User: A loop tyrosine near the end of the chain stands out in this site on an AsnC family protein from Bacillota. What does the surface around it want from an antibody Fv?

Target: MQKQILEILSEDNQCSARKIAEQIGVSSRSIESNIKKLKGYGMLTRHGSARSGYWKVEIYRELP

Starting Fv: VH: QVQLVQSGAEVKKPGASVKVSCKGSGYASSIKRIHWVRQAPGQRLEWIGEINSGEGETKYNQKFKGRVTLTVDISASTAYMELSSLRSEDTAVYYCARFKLFKGLDIWGQGTLVTVSS VL: DVVMTQSPLSLPVTPGEPASISCRSSQSLINLFGVTLLNWYLQKPGQSPQLLIYGASNRASGVPDRFSGSGSGTDFTLKISRVEAEDVGVYYCMQDFSTVHTFGQGTKVEIK

Predicted starting complex, target first:
Amino acid sequence: MQKQILEILSEDNQCSARKIAEQIGVSSRSIESNIKKLKGYGMLTRHGSARSGYWKVEIYRELP
Amino acid sequence: QVQLVQSGAEVKKPGASVKVSCKGSGYASSIKRIHWVRQAPGQRLEWIGEINSGEGETKYNQKFKGRVTLTVDISASTAYMELSSLRSEDTAVYYCARFKLFKGLDIWGQGTLVTVSS
Amino acid sequence: DVVMTQSPLSLPVTPGEPASISCRSSQSLINLFGVTLLNWYLQKPGQSPQLLIYGASNRASGVPDRFSGSGSGTDFTLKISRVEAEDVGVYYCMQDFSTVHTFGQGTKVEIK
Repeated sequence: MQKQILEILSEDNQCSARKIAEQIGVSSRSIESNIKKLKGYGMLTRHGSARSGYWKVEIYRELP
Repeated sequence: QVQLVQSGAEVKKPGASVKVSCKGSGYASSIKRIHWVRQAPGQRLEWIGEINSGEGETKYNQKFKGRVTLTVDISASTAYMELSSLRSEDTAVYYCARFKLFKGLDIWGQGTLVTVSS
Repeated sequence: DVVMTQSPLSLPVTPGEPASISCRSSQSLINLFGVTLLNWYLQKPGQSPQLLIYGASNRASGVPDRFSGSGSGTDFTLKISRVEAEDVGVYYCMQDFSTVHTFGQGTKVEIK
């Protein structure tokens, strides 16, 4: 699931959690939870304003 | 469906610059992540750099940093690579390619021969 | 930079026979998700490279099932179960693990 979220956001960096959930076939709550985890790993960073921001995807992070 | 069409061959003198274009075409195509790779005669493929068109963010192979500039014109669906201070060692075929996260370079342009000679 | 080493560099084959190409990386290519960031490309004579295998073992769209990839960590293999005339060209492994992506030297497959 987390890999799929990264793949979607790398192609559409403004894609909403609801649209990601529709593409994967899971709940929006599950997507939001996994986005929070990916942010904690440093693999997703929110940029721009709160409403018109976008995601930056980083996969080159070393393991802790 | 998605195609990358590059500009034509170039002949340049040492010290000049060259700008290669890479136009994306096809249904639902977007130039989101473009990588540039070159191949000198008889040599292996060599990665030059990447541009993320959504953020305008670039990353360069340090071998080329300072001489390479990657840009994108989103409205024209076209990526560009400019190489300055050309040397004879820069004679190569230059490719653009679309990058997919975790899947690599899945669509390649036809290549652009750049010849640098006195 | 991550060094990618291929062997052999030249591989003459008879049509219908199997072929095997080795690629070794100077470090592990496995990321946090257990994804192996190793891809294989074929450059046919006079053509652009084309993606064959991604993630060490996944065939790209339209790639025949006679092509298979395997390996983990630092040692990788591309196999062609029965070589056809259209399979001639130079095969490259490439790592996507580090920011600076690197290729192997290439393996030239040709009909003998």

Advisor: All structures and outcomes here are computed, so real binding may differ. H: and L: mark the antibody's heavy and light chains, each numbered sequentially; unprefixed residues are the target's.

User: What does H:A28G/H:F102Y/L:H101F do?

Advisor: Predicted affinity rises, and this becomes the parent sequence. In CDR-H3, H:Y102 keeps K3 and E7 but leaves L6 and I59, while H:K103 gains a salt bridge to E7. The hydroxyl may suit those charged surroundings, though no change is isolated. L:F101 meets Y60 as histidine did, and H:28 makes no lasting contact.

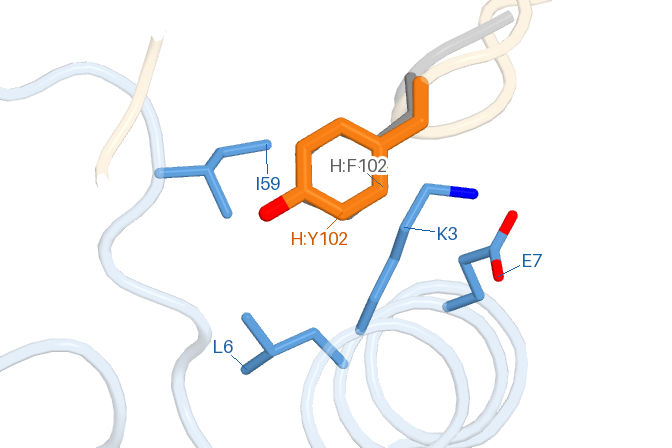
H:F102Y beside K3, L6, E7 and I59, with the old side chain gray, the new orange and target residues blue. Only one of the repeated predictions is pictured each time, with dashes for its possible hydrogen bonds; the text goes by what most predictions agree on, which may be fewer bonds.

User: And H:R33T/H:E50F/L:F101L?

Advisor: It is a poorer predicted binder, so the parent sequence stays. Threonine, probably too short, loses H:R33's hydrogen bond to the S10 backbone. H:F50 gives up glutamate's faint touch on Y60, and L:L101 only grazes that ring.

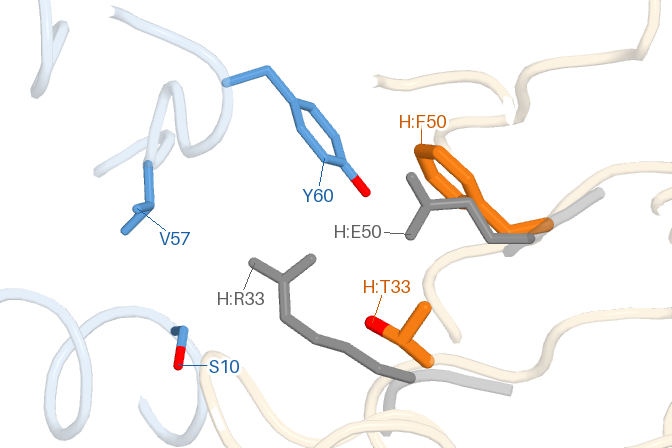
H:R33T/H:E50F with S10, V57 and Y60.

User: What about H:E55I/L:L32M/L:F33L?

Advisor: This is expected to be a stronger binder and is carried forward. In CDR-L1, L:32 shifts from M43 to Y41, and L:33 trades L6 for Y41. Flexible aliphatic side chains may fit this hydrophobic patch well. H:I55 keeps glutamate's contacts with Y54 and K56.

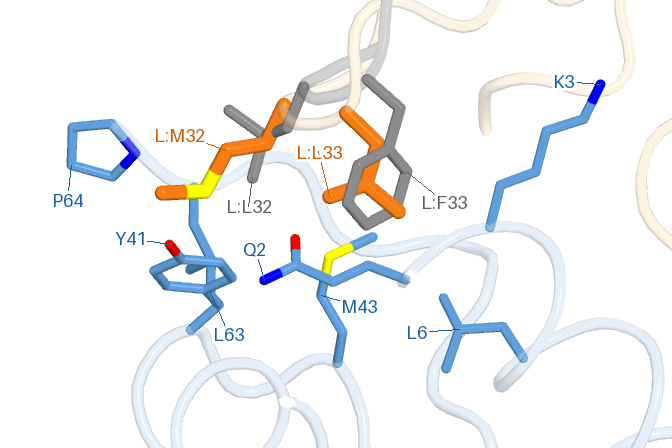
L:L32M/L:F33L near Q2, L6, Y41 and M43.

User: How does H:E50V/H:E57Q/H:K100N fare?

Advisor: Predicted affinity falls sharply, and nothing is kept. The variant cannot be placed reliably, so its contacts are unknown. The old side chains supply a hydrogen bond to Y60 and salt bridges to K56 and E11, respectively; removing them together plausibly costs too much.

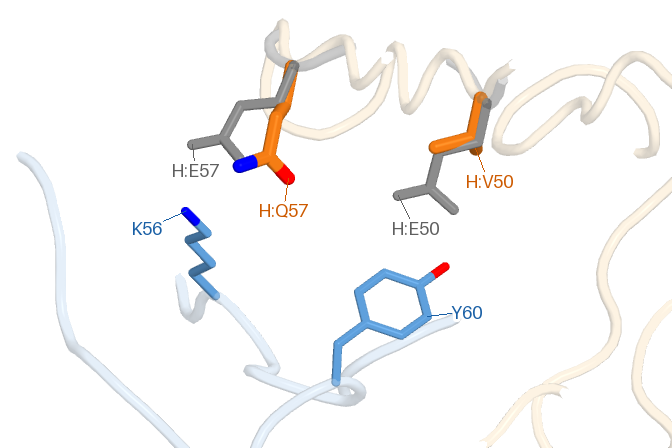
H:E50V/H:E57Q laid onto the earlier pose, beside K56 and Y60.

User: And H:I55L/H:E57Q?

Advisor: The pair gives a poorer predicted binder and is dropped. In CDR-H2, H:L55 retains Y54 but loses K56, while neutral H:Q57 touches K56 without the salt bridge. H:G54's backbone hydrogen bond to N13 also goes, suggesting a looser loop.

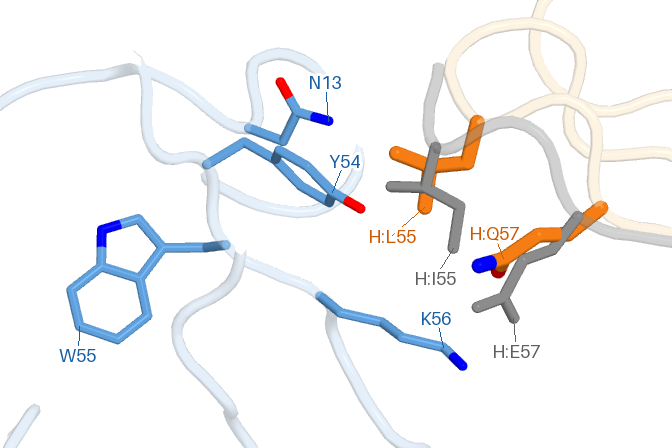
H:I55L/H:E57Q with N13, Y54, W55 and K56.

User: What follows from H:I55E/H:F99W/L:I30L?

Advisor: Predicted affinity is about level, so the parent sequence stands. H:E55 still lies against Y54 and K56, suggesting that reach matters more than hydrophobicity there. H:W99 meets I59 as phenylalanine does, and L:30 stays out of steady contact.

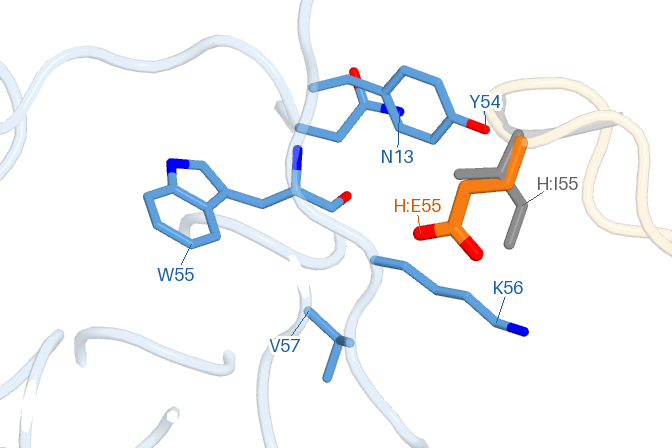
H:I55E beside N13, Y54 and K56.

User: And H:G54S/H:Y102W?

Advisor: Expected binding hardly moves, and neither is adopted. H:S54 preserves the backbone bond to N13. H:W102 adds I59 and a hydrogen bond to the K3 backbone, so a larger ring seems to fit without evident benefit.

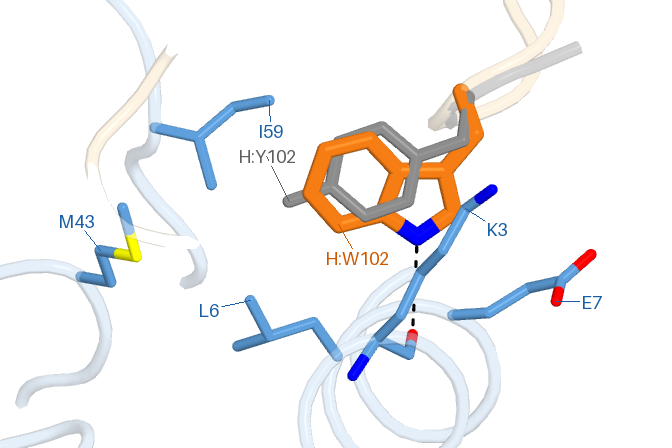
H:Y102W among K3, L6, E7 and I59.

User: What happens with H:L105F/L:T99Y?

Advisor: The result is a better predicted binder and the new parent sequence. Contacts do not explain why. H:105 has no stable partner either way, CDR-L3's L:Y99 merely brushes Y60, R61 and E62 where threonine rested against Y60, and H:K100 loses its bridge to E11.

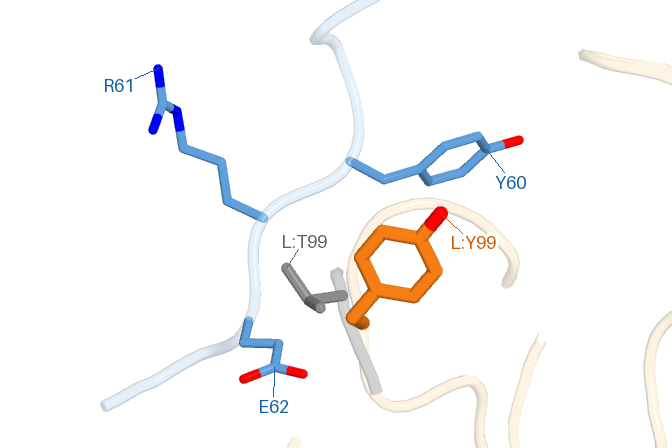
L:T99Y with Y60, R61 and E62.

User: How about H:L101Q/L:N31I?

Advisor: It is expected to be a much weaker binder and is discarded. H:L101 sits against L6 and S10; glutamine leaves L6 for V57 and I59, probably placing a polar amide in unfavorably greasy surroundings. L:I31 remains marginal, like asparagine, but nearby L:L33 loses L38 and Y41, so either change could contribute.

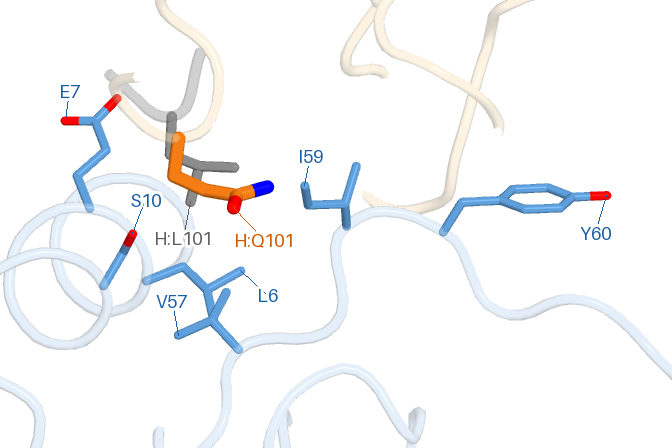
H:L101Q among L6, S10, V57 and I59.

User: And H:K100D/L:Y99K?

Advisor: Predicted affinity falls steeply, leaving the parent sequence in place. No dependable structure emerges. Both old residues touch the target only lightly, but aspartate near E11 and lysine near R61 could each bring charge repulsion.

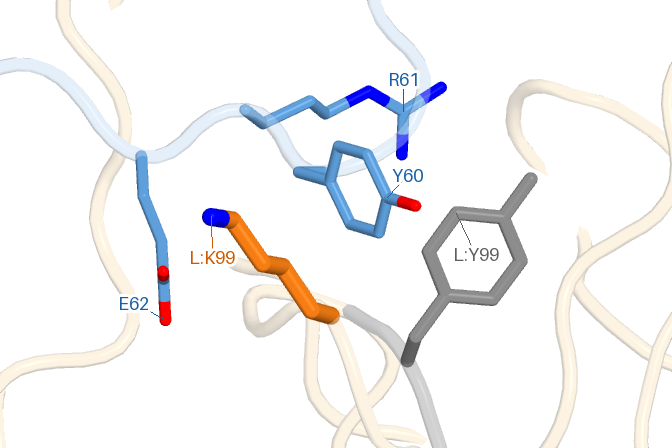
L:Y99K beside Y60, R61 and E62.

User: What does L:N31V/L:Y99H give?

Advisor: A poorer predicted binder, which is set aside. L:V31 loses a glancing contact with M43, and the smaller L:H99 skims only Y60. The H:K103 bridge to E7 also disappears, which may matter more.

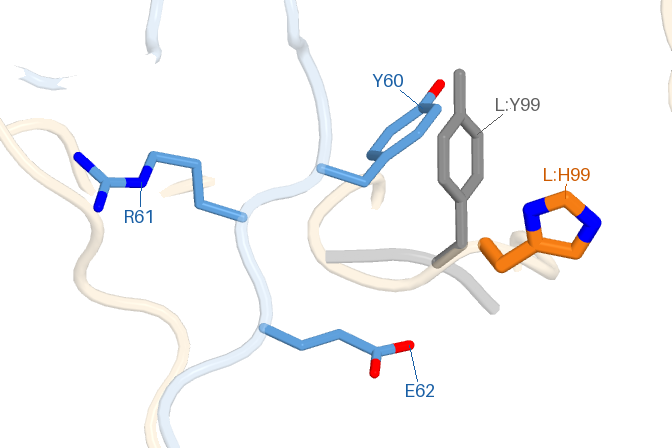
L:Y99H near Y60, R61 and E62.

User: And L:L33I/L:F97Y?

Advisor: Predicted affinity rises, and both join the parent sequence. L:I33 exchanges L38 for K3 while keeping Q2, Y41 and M43, and H:L101 gains V57. L:Y97 grazes I59 and Y60 as before. Isoleucine's branching may seat the loops better, but the hydroxyl could also help.

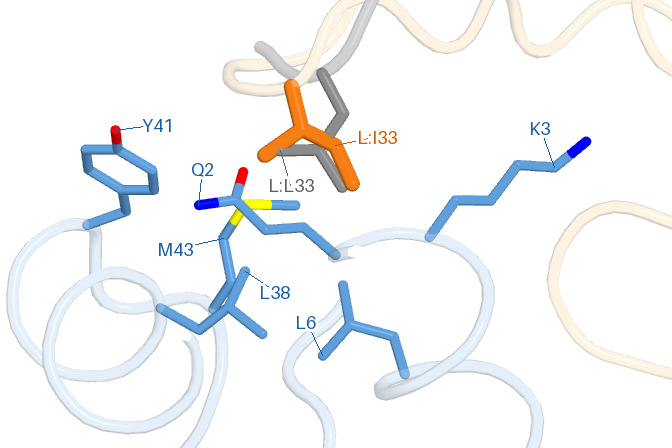
L:L33I among Q2, K3, L38, Y41 and M43.

User: What about H:K32S/L:V35G/L:Y97F?

Advisor: This round yields a far poorer predicted binder, which is not retained. Glycine removes L:V35's contact with K3 and may loosen CDR-L1. H:S32 loses a faint touch on E11, and L:F97 moves to R61. CDR-H3 suffers too, with H:F99 losing I59, H:L101 losing V57 and H:K103 its bridge to E7.

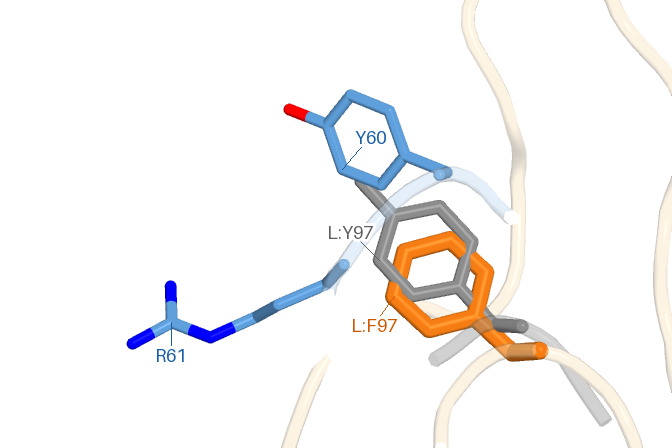
L:Y97F with Y60 and R61.

User: And H:I55V/H:Y102F?

Advisor: Predicted affinity falls, so the parent sequence holds. The shorter H:V55 keeps Y54 but misses K56. H:F102 adds I59, yet H:K103's bridge to E7 vanishes. That mirrors the first round, hinting that a ring bearing a polar group supports the bridge.

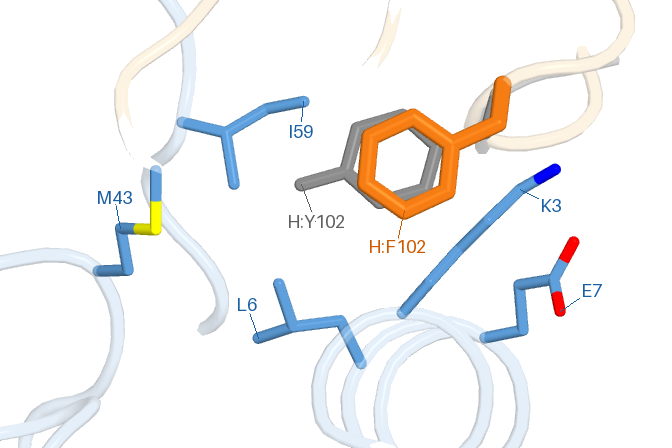
H:Y102F beside K3, L6, E7 and I59.

User: How does H:K32H/H:L101M/L:S98V do?

Advisor: It is expected to be a far weaker binder and is dropped. H:M101 keeps S10, V57 and I59 but, like glutamine, loses L6, so leucine's branched shape may matter beyond its hydrophobicity. H:H32 no longer brushes E11, L:V98 still meets Y60, and H:G54's bond to N13 is lost, leaving the cause uncertain.

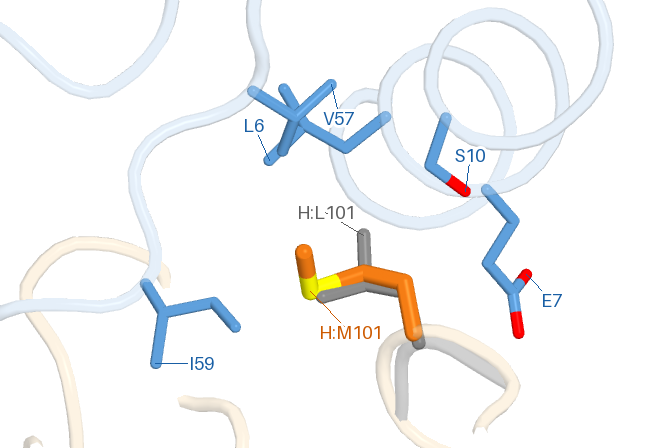
H:L101M among L6, S10, V57 and I59.

User: Which design comes out best overall?

Advisor: The one carrying H:A28G/H:E55I/H:F102Y/H:L105F and L:L32M/L:F33I/L:F97Y/L:T99Y/L:H101F. It is a far better predicted binder than the start, with a confidently modelled interface.

Final Fv: VH: QVQLVQSGAEVKKPGASVKVSCKGSGYGSSIKRIHWVRQAPGQRLEWIGEINSGIGETKYNQKFKGRVTLTVDISASTAYMELSSLRSEDTAVYYCARFKLYKGFDIWGQGTLVTVSS VL: DVVMTQSPLSLPVTPGEPASISCRSSQSLINMIGVTLLNWYLQKPGQSPQLLIYGASNRASGVPDRFSGSGSGTDFTLKISRVEAEDVGVYYCMQDYSYVFTFGQGTKVEIK

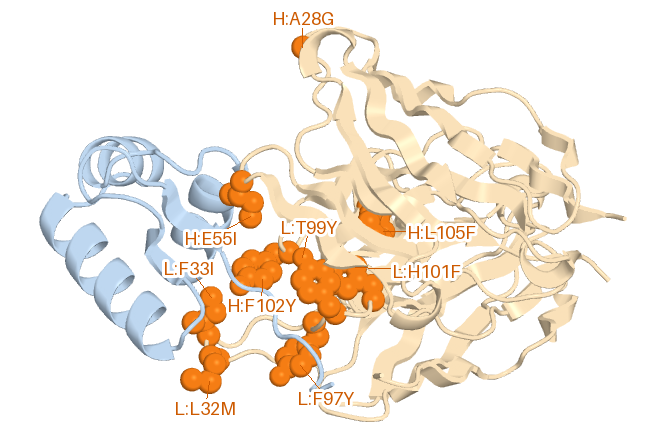
The whole final complex, target pale blue and binder pale orange, with side chains that differ from the start as orange spheres.

User: So what does this target want?

Advisor: Changes always come in groups here, so individual preferences are inferred. In CDR-H3, the predictions favor leucine at H:101 against L6, S10, V57 and I59, tyrosine or tryptophan at H:102 along K3, L6 and E7, and lysine at H:103 paired with E7.

In CDR-H2, they favor glutamate at H:57 for K56, a side chain at H:55 reaching both Y54 and K56, and a backbone bond from H:54 to N13. Aliphatic residues at L:32, L:33 and L:35 cover Y41, M43 and K3, while rings at H:99, L:99 and L:101 surround I59, and L:S98 meets Y60.

The predictions disfavor unbranched replacements at H:101, glycine at L:35, a neutral amide at H:57, and asparagine or aspartate in place of H:K100, even though that lysine's bridge to E11 comes and goes.